Substitutions in a nanobody designed against a Rieske domain-containing protein

The nanobody covered a surface made mostly of loops on a Rieske domain-containing protein from Alphaproteobacteria, where a phenylalanine lay among aliphatic side chains and accessible backbone groups. All structures and binding changes described here were computed, and none was measured experimentally.

Target sequence: MAWHAVAKAEDVAEGTVRAASAAGIMLALYRIDGAFYATSDVCTHAFALLSDGYLDGDCIECPIHQALFHVPTGEVRSEPASVPLKTYPIRLEGDTLMVEIAED

Starting nanobody: QVQLQESGGGLVQAGGSLRLSCAASGNTSIIDRMGWYRQAPGKEREFVAGIRGGEPDYADSVKGRFTISRDNAKNTVYLQMNSLKPEDTAVYYCAAFEDPRGYFYWGQGTQVTVSS

Modelled complex:
């Protein structure tokens, strides 16, 4: 397990989702009510990136089939998805967001 | 690791057709999903089409005009692009997603230019 710098906090605006990457993993970064979250950027149902989707409160909507996922937990909130998103620990160090990713 | 090589881009008049190819090499048995993204000048990258287990998905802007297919024996995906519009002008990137590790692979891109 290793921590990776993925973005500056100022680049992830409140109520938005941003694409990032680390260690070959595509990540979606979120700022919701002042807290930061990270999930896989790849929708579990289709070949879509959640950073291209629509954040509504604490749920992210996949842009292709409108599957909803709860961002803090990765839980599925609507069909057609049936597999939760992978979530990643995230923390702020200074002005930099750090995400923990498993090493090979 | 996986390498992706696109081909088939070029210049075409509006209403014309192109067929893009993307050959995957390396450890291709772990690839779960493949697809195409595109990025026009000054715009963010956007999803075009994807395929998983023989099931295609398309962006609304290309439905009915583009067709994605996959030849598993050749580890190659194709994008048949018909009724092309100037708005389809972009660099088209092949992409692949690996399960279970979650790695995402991009090709280097191929330019498609549709003149009016």
């Amino acid at each position: 397990m290793a921590w990776h710098a993925v973005a500056k906090a100022e680049d992830v605006a409140e109520g938005t989702v941003r694409a990032a990457s680390a260690a070959g993993i595509m990540l979606a970064l979120y700022r919701i009510d002042g807290a930061f979250y990270a999930t896989s950027d790849v929708c579990t149902h289709a070949f879509a990136l959640l950073s291209d989707g629509y954040l509504d409160g604490d749920c992210i909507e996949c842009p292709i089939h409108q599957a909803l996922f709860h961002v803090p937990t990765g839980e599925v909130r609507s069909e057609p998805a049936s597999v939760p998103l992978k979530t990643y620990p995230i923390r702020l160090e200074g002005d930099t967001l750090m995400v923990e990713i498993a090493e090979d | 690791q996986v390498q992706l090589q696109e081909s088939g881009g070029g210049l075409v008049q509006a209403g014309g057709s192109l067929r893009l190819s993307c050959a995957a090499s390396g450890n291709t048995s772990i690839i779960d999903r493949m697809g195409w993204y595109r990025q026009a000048p000054g715009k963010e990258r956007e999803f075009v089409a994807g395929i998983r287990g023989g099931e295609p998905d398309y962006a609304d802007s290309v439905k009915g005009r583009f067709t994605i297919s996959r030849d598993n024996a050749k580890n190659t995906v194709y994008l048949q692009m018909n009724s092309l519009k100037p708005e389809d002008t972009a660099v088209y990137y092949c992409a692949a997603f690996e399960d279970p590790r979650g790695y995402f692979y991009w090709g280097q891109g191929t330019q498609v230019t549709v003149s009016s």

Numbering is sequential along each chain and follows no antibody scheme. Initially, nanobody Arg33, Phe47, Ala95, Phe97 and Phe104 surrounded the target's own Phe47, while CDR2 reached target Thr44, Ile64 and His65. Below, substituted residues always belong to the nanobody and their contact partners to the target.

In the first candidate, Asp57Met + Phe97Ser + Tyr103Gln replaced an aspartate hydrogen-bonded to target His65, a phenylalanine against Val42 and Phe47, and a tyrosine against Gly24 and Ile25. Predicted affinity decreased. No reliable binding mode emerged, perhaps because a polar anchor and two aromatic surfaces were removed together.

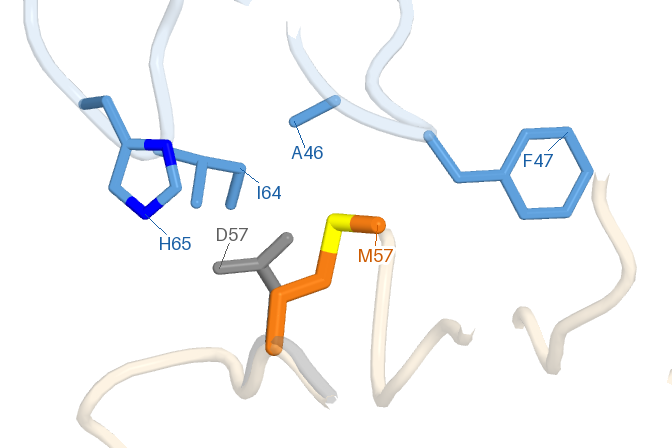
Asp57Met is overlaid on the earlier pose near target Ile64 and His65, with the old side chain gray, the new one orange and target residues blue. Here and below, any dashes link polar atoms that lie close in one sampled model; some don't hold up in repeat predictions, and the text doesn't count them.

Phe97Lys + Tyr103Ala + Phe104Trp changed three CDR3 aromatics, including Phe104, which lay against target Met26, Val42 and Phe47. The calculation disfavored this candidate and left its placement uncertain. Lysine at 97 may have brought an uncompensated charge onto a nonpolar patch.

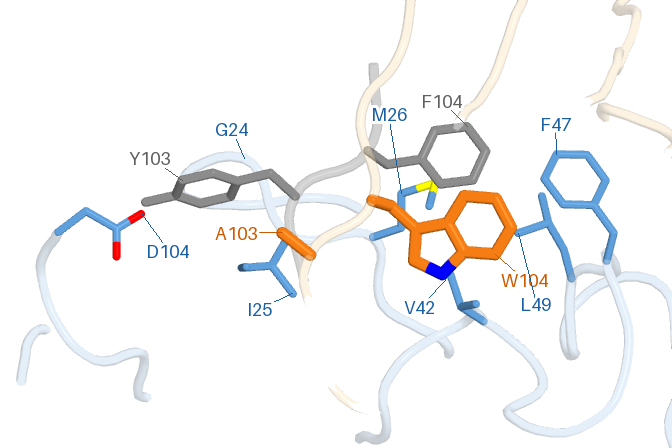
Phe104Trp and Tyr103Ala are shown with target Gly24, Ile25, Met26, Val42 and Phe47.

Asp57Asn + Tyr103Arg altered the partner of target His65 and the ring over Gly24 and Ile25. The pair was predicted to diminish binding. Without a dependable complex, loss of the acid could not be distinguished from a poorly accommodated arginine.

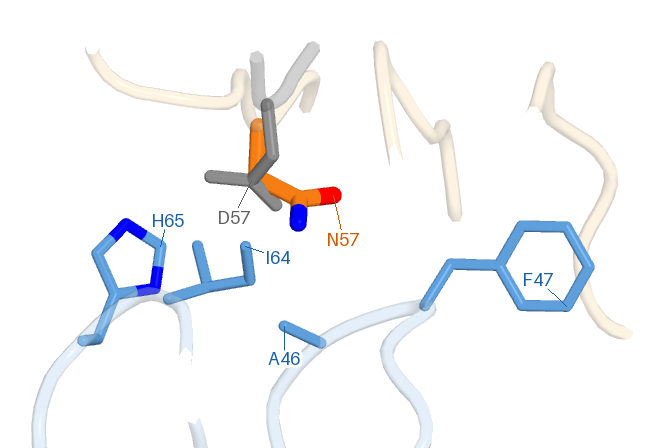
Asp57Asn is shown with target Ala46, Phe47, Ile64 and His65.

Gly50Ile + Asp57Thr + Arg101Tyr replaced a glycine grazing target Phe47, the aspartate at His65, and an arginine salt-bridged to Asp104. Predicted affinity was lower, and the docking was unresolved. Removing both charged groups plausibly cost polar interactions on either side of the site.

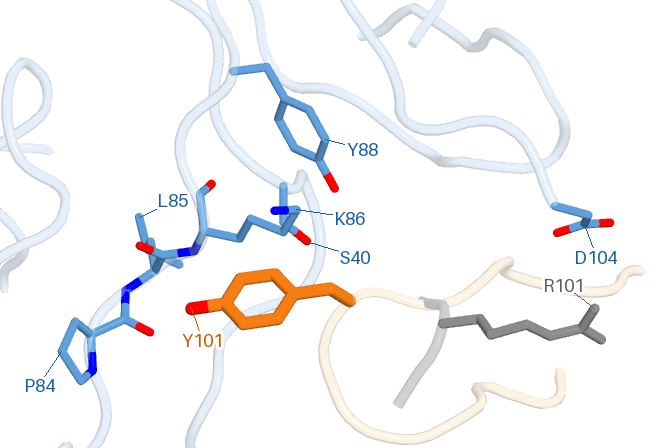
Arg101Tyr is overlaid on the earlier pose near target Lys86, Tyr88 and Asp104.

Gly35Asn alone added a side chain where the nanobody had only brushed target Phe47. It was computed to be unfavorable. The nanobody could no longer be placed with confidence, suggesting that glycine left room needed for the target's ring.

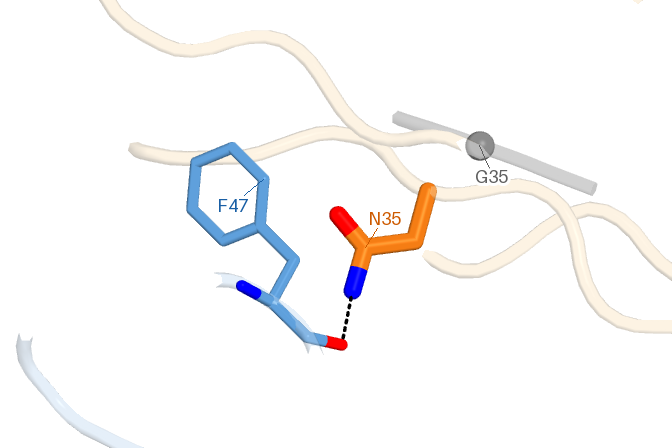
Gly35Asn is shown beside target Phe47.

Gly35Asp + Asp57Asn changed the same glycine along with the hydrogen-bond partner of target His65. Predicted affinity fell, with no trustworthy pose. Crowding at 35 was again possible, although the substitution at 57 could also have contributed.

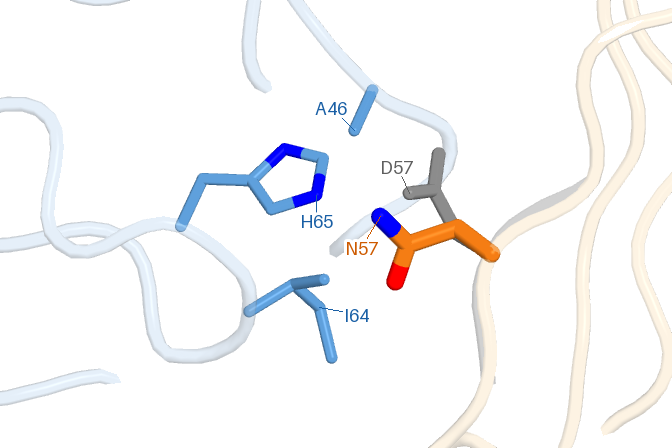
Asp57Asn is overlaid on the earlier pose beside target Ala46, Ile64 and His65.

Gly102Ser + Phe104Arg replaced a glycine skimming target Gly24 and Ile25 and the ring on Met26, Val42 and Phe47. The combination was disfavored by the calculation. Its contacts were uncertain, but a charged guanidinium group would be expected to suit that hydrophobic patch poorly.

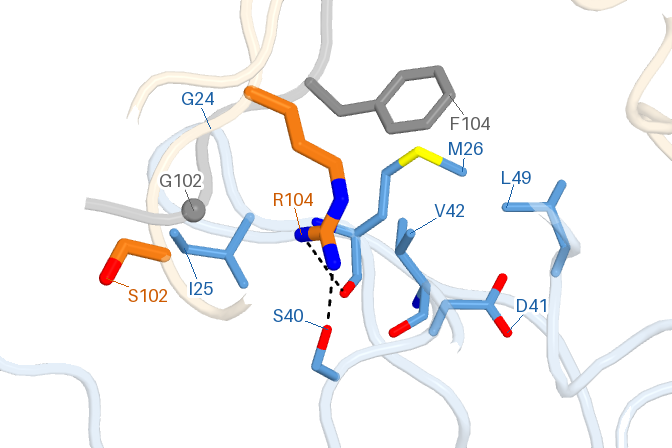
Phe104Arg and Gly102Ser are shown with target Gly24, Ile25, Met26 and Val42.

Gly50Lys + Arg52Glu + Phe104Tyr altered the glycine near target Phe47, an arginine hydrogen-bonded to the Thr44 backbone, and the ring on Met26. It was predicted to diminish binding and gave no settled pose. Glutamate cannot donate arginine's hydrogen bond, and either of the other changes might have buried a polar group.

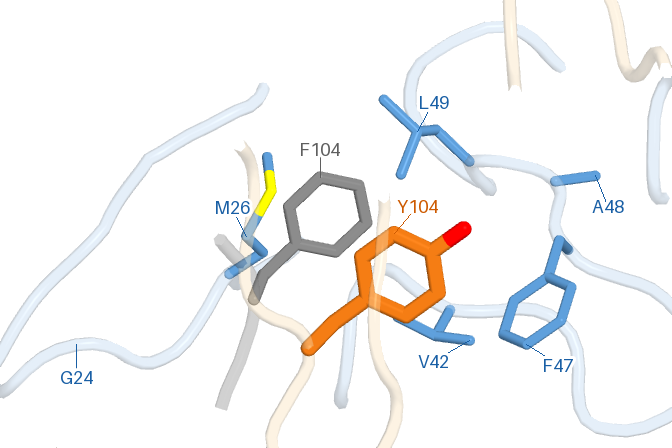
Phe104Tyr is shown with target Met26, Val42, Phe47 and Leu49.

Phe97His exchanged only the ring that rested on target Val42 and Phe47. Predicted affinity was essentially unchanged, so the starting nanobody remained the best design so far. Histidine kept both contacts, suggesting that a smaller, more polar ring could serve here.

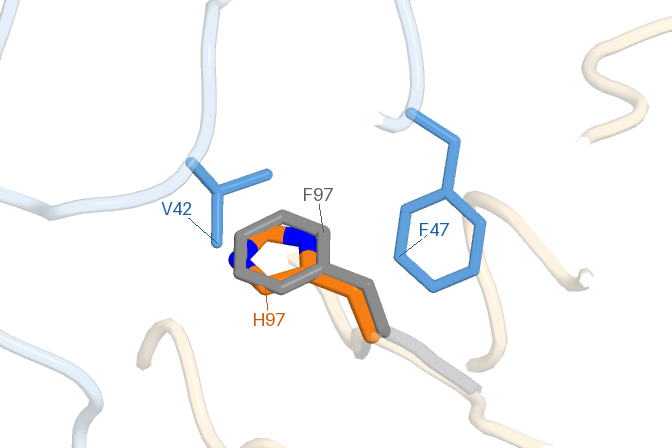
Phe97His is shown with target Val42 and Phe47.

Phe97Trp + Tyr103Thr enlarged that same ring and shortened the residue lying over target Gly24 and Ile25. This candidate was computed to be unfavorable, and its orientation was unreliable. The indole may have been too bulky, or threonine may have covered too little surface.

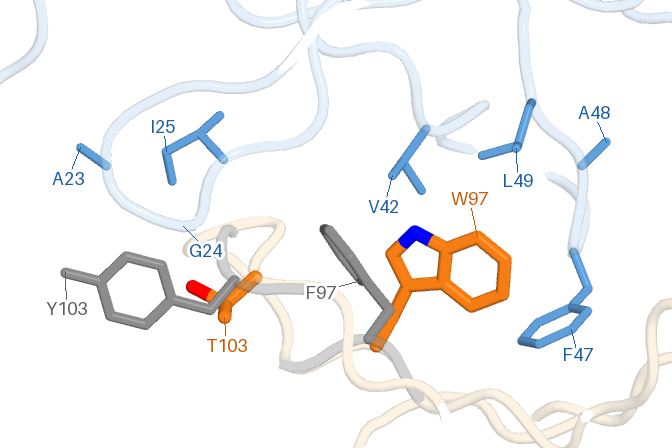
Phe97Trp and Tyr103Thr are shown with target Gly24, Ile25, Val42 and Phe47.

Arg33Lys + Arg52Lys + Tyr103Gly replaced arginines bonded to the target backbone at Cys43 and Thr44, respectively, and the tyrosine over Gly24 and Ile25. Predicted affinity stayed about level, and the substitutions were not kept. Lys33 preserved the Cys43 bond, whereas Lys52 and Gly103 made only marginal contact and nanobody Phe104 lost its backbone bond to Gly24. New packing, including nanobody Tyr37 on target Phe47, may have compensated.

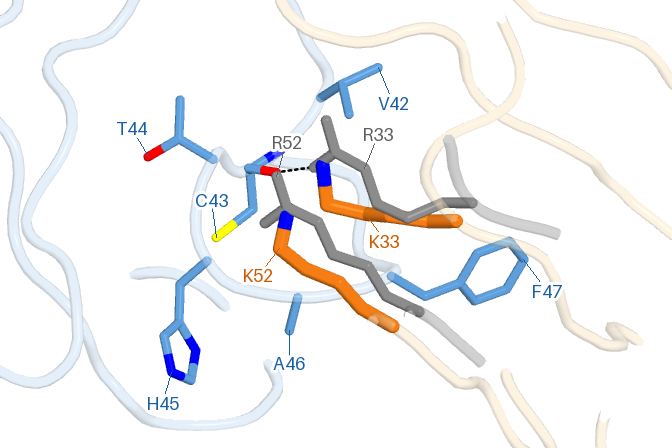
Arg33Lys and Arg52Lys are shown along the target loop from Val42 to Phe47.

Gly35Asp + Arg52His + Tyr103Asp changed residues facing target Phe47, Thr44 and Gly24, respectively. Predicted affinity decreased, and no convincing complex formed. As with the earlier substitutions at 35, a side chain there may have obstructed target Phe47.

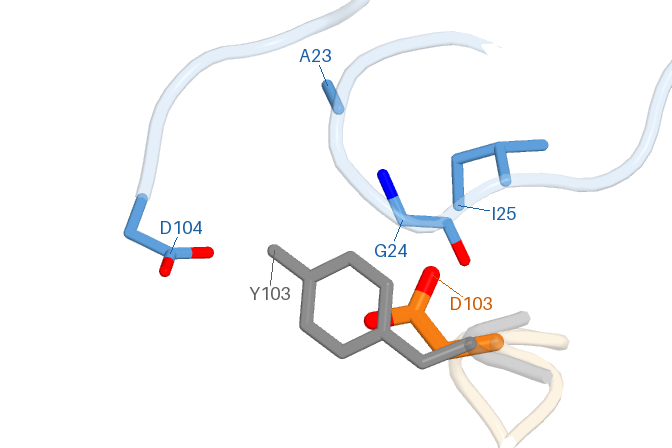
Tyr103Asp is overlaid on the earlier pose near target Ala23, Gly24, Ile25 and Asp104.

Phe97His + Pro100Glu + Gly102Gln replaced the ring on target Val42 and Phe47, a proline without persistent contacts, and the glycine skimming Gly24 and Ile25. The set was predicted to boost binding and became the best design so far. Gln102 lay against Ile25 and Lys86 and hydrogen-bonded to Ser40, His97 stayed on Val42, and Glu100 found no steady partner. Because Phe97His alone had been neutral, glutamine's added reach was a likely explanation, though it was not tested separately.

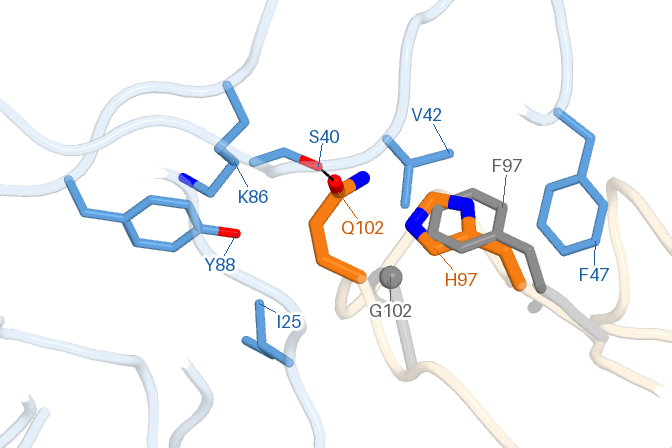
Gly102Gln and Phe97His are shown with target Ile25, Ser40, Val42, Phe47 and Lys86.

On this background, Tyr103Lys replaced a tyrosine that rested only on target Gly24. Predicted affinity increased greatly, and the substitution was carried forward. Lys103 retained that contact while adding a hydrogen bond to the Ala23 backbone and a salt bridge with target Asp104. Its methylene chain apparently supplied the packing while its amine reached polar partners that tyrosine had left unused. Arginine here had appeared in a disfavored candidate, but alongside Asp57Asn and in the original loop.

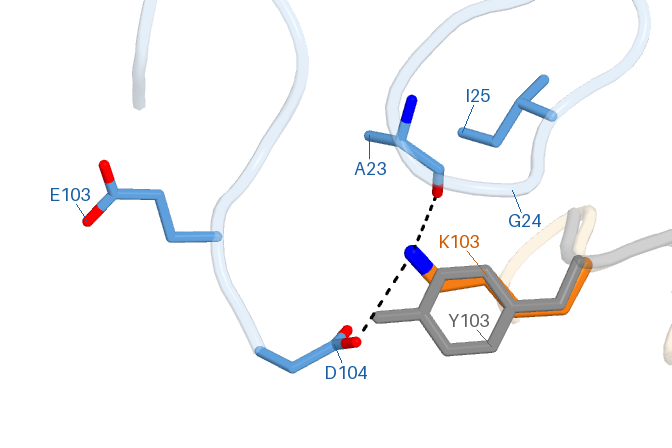
Tyr103Lys is shown with target Ala23, Gly24 and Asp104.

Met34Trp + Phe104Leu changed a methionine in faint contact with target Phe47 and the ring spanning Met26, Val42 and Phe47. The calculation strongly disfavored the pair. Leu104 kept the backbone bond to Gly24 but no longer reached Val42, and nanobody Arg101 lost its salt bridge. Leucine probably filled the patch less completely than phenylalanine.

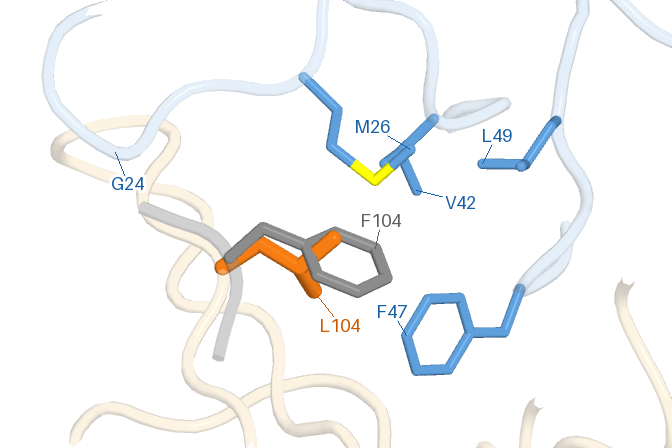
Phe104Leu is shown with target Gly24, Met26, Val42 and Phe47.

Asp57Val + Phe104Tyr replaced the aspartate then touching target Ala46 and His65 and added a hydroxyl to the ring on Met26, Val42 and Phe47. Predicted affinity was far lower, with no credible binding mode. Valine's side chain cannot hydrogen-bond to His65, and the hydroxyl may have been difficult to bury.

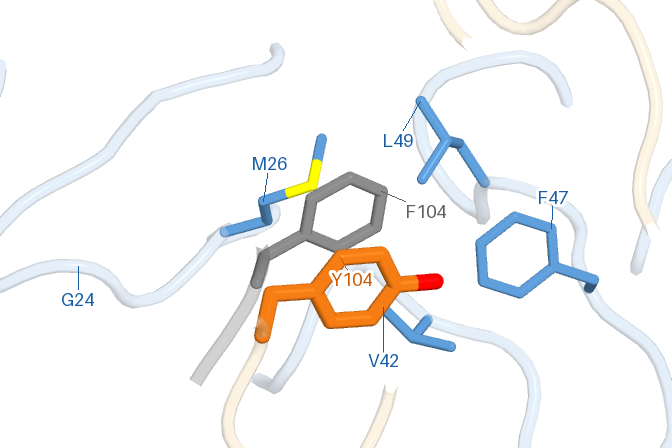
Phe104Tyr is shown with target Gly24, Met26, Val42, Phe47 and Leu49.

Arg52Asn shortened the residue bonded to the backbone of target Thr44. It was computed to be roughly neutral and was not retained. Asn52 bonded to the neighboring His45 backbone instead, apparently an even exchange.

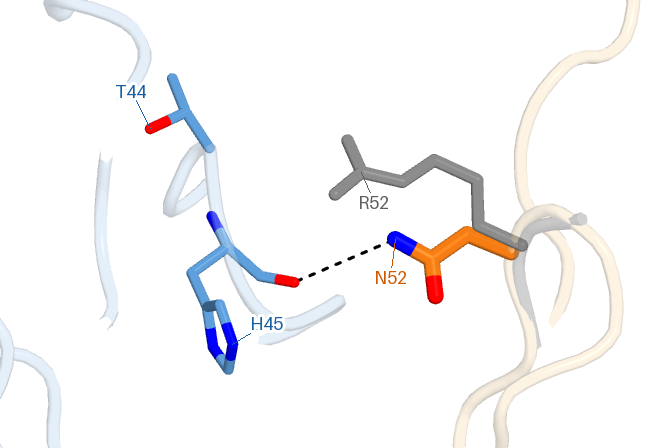
Arg52Asn is shown with target Thr44 and His45.

Arg101Ile + Lys103Tyr + Phe104Met replaced both salt-bridge partners of target Asp104 and the ring over Met26, Val42 and Phe47. Together they were predicted to diminish binding sharply. Ile101 only grazed Ile25, Tyr103 touched just Gly24, and Met104 missed Val42, as leucine had. Reversing Tyr103Lys probably accounted for part of the loss, and poorer packing at 104 may have added to it.

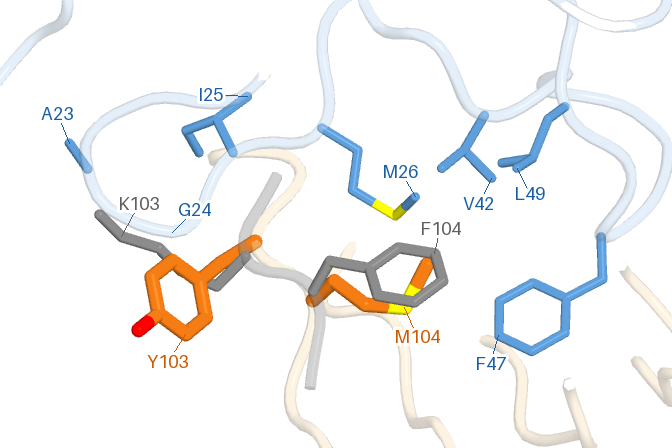
Phe104Met and Lys103Tyr are shown with target Ala23, Gly24, Met26, Val42 and Phe47.

Arg33Asn + Met34Trp replaced an arginine bonded to the target backbone at Cys43 and Ala46 and the methionine at the edge of target Phe47. Predicted affinity was higher, and both substitutions were kept. Asn33 lay against Phe47 without those bonds, and Trp34 scarcely contacted it. Elsewhere, nanobody Tyr37 traded a backbone hydrogen bond for packing on target Phe47, and Asp57 shifted its packing from Ala46 to Ile64. These contacts did not readily explain the gain.

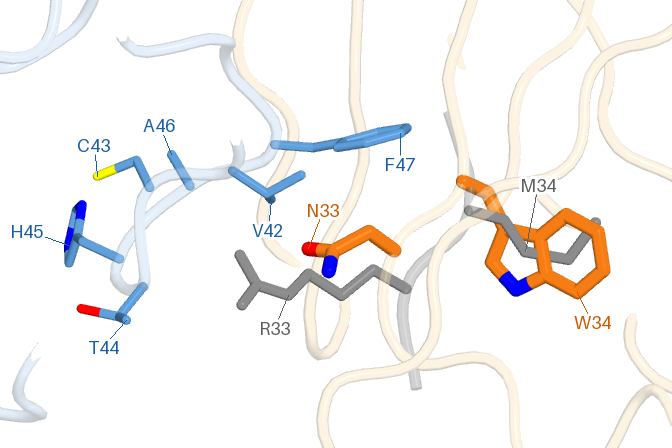
Arg33Asn and Met34Trp are shown along the target loop from Val42 to Phe47.

The best design overall carried Arg33Asn + Met34Trp + Phe97His + Pro100Glu + Gly102Gln + Tyr103Lys. Its interface was modelled with confidence, and its predicted affinity was far higher than that of the starting nanobody.

Final nanobody: QVQLQESGGGLVQAGGSLRLSCAASGNTSIIDNWGWYRQAPGKEREFVAGIRGGEPDYADSVKGRFTISRDNAKNTVYLQMNSLKPEDTAVYYCAAHEDERQKFYWGQGTQVTVSS

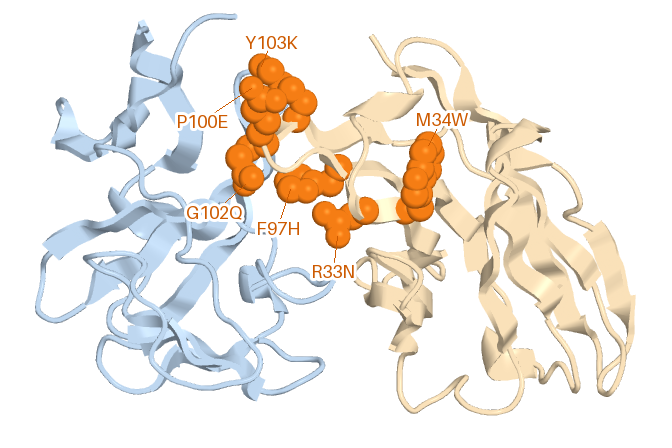
The final complex is shown with the target pale blue, the nanobody pale orange and side chains that differ from the start as orange spheres.

Overall, the predictions favored a binder that enclosed target Phe47 and covered the neighboring Met26, Val42 and Leu49, using phenylalanine at 104, a modest ring such as histidine or phenylalanine at 97, and Tyr37 and Ala95, with glycine leaving space at 35. Around this core they favored polar side chains able to reach specific partners: most clearly lysine at 103 for target Ala23 and Asp104 and, on evidence from combined substitutions, glutamine at 102 for Ser40 and aspartate at 57 for His65. Asn33 and Trp34 were favored as a pair, and position 52 accepted arginine or asparagine. The calculations argued against adding a side chain at 35, and every candidate that replaced nanobody Asp57 or Phe104 was disfavored, although neither position was changed alone.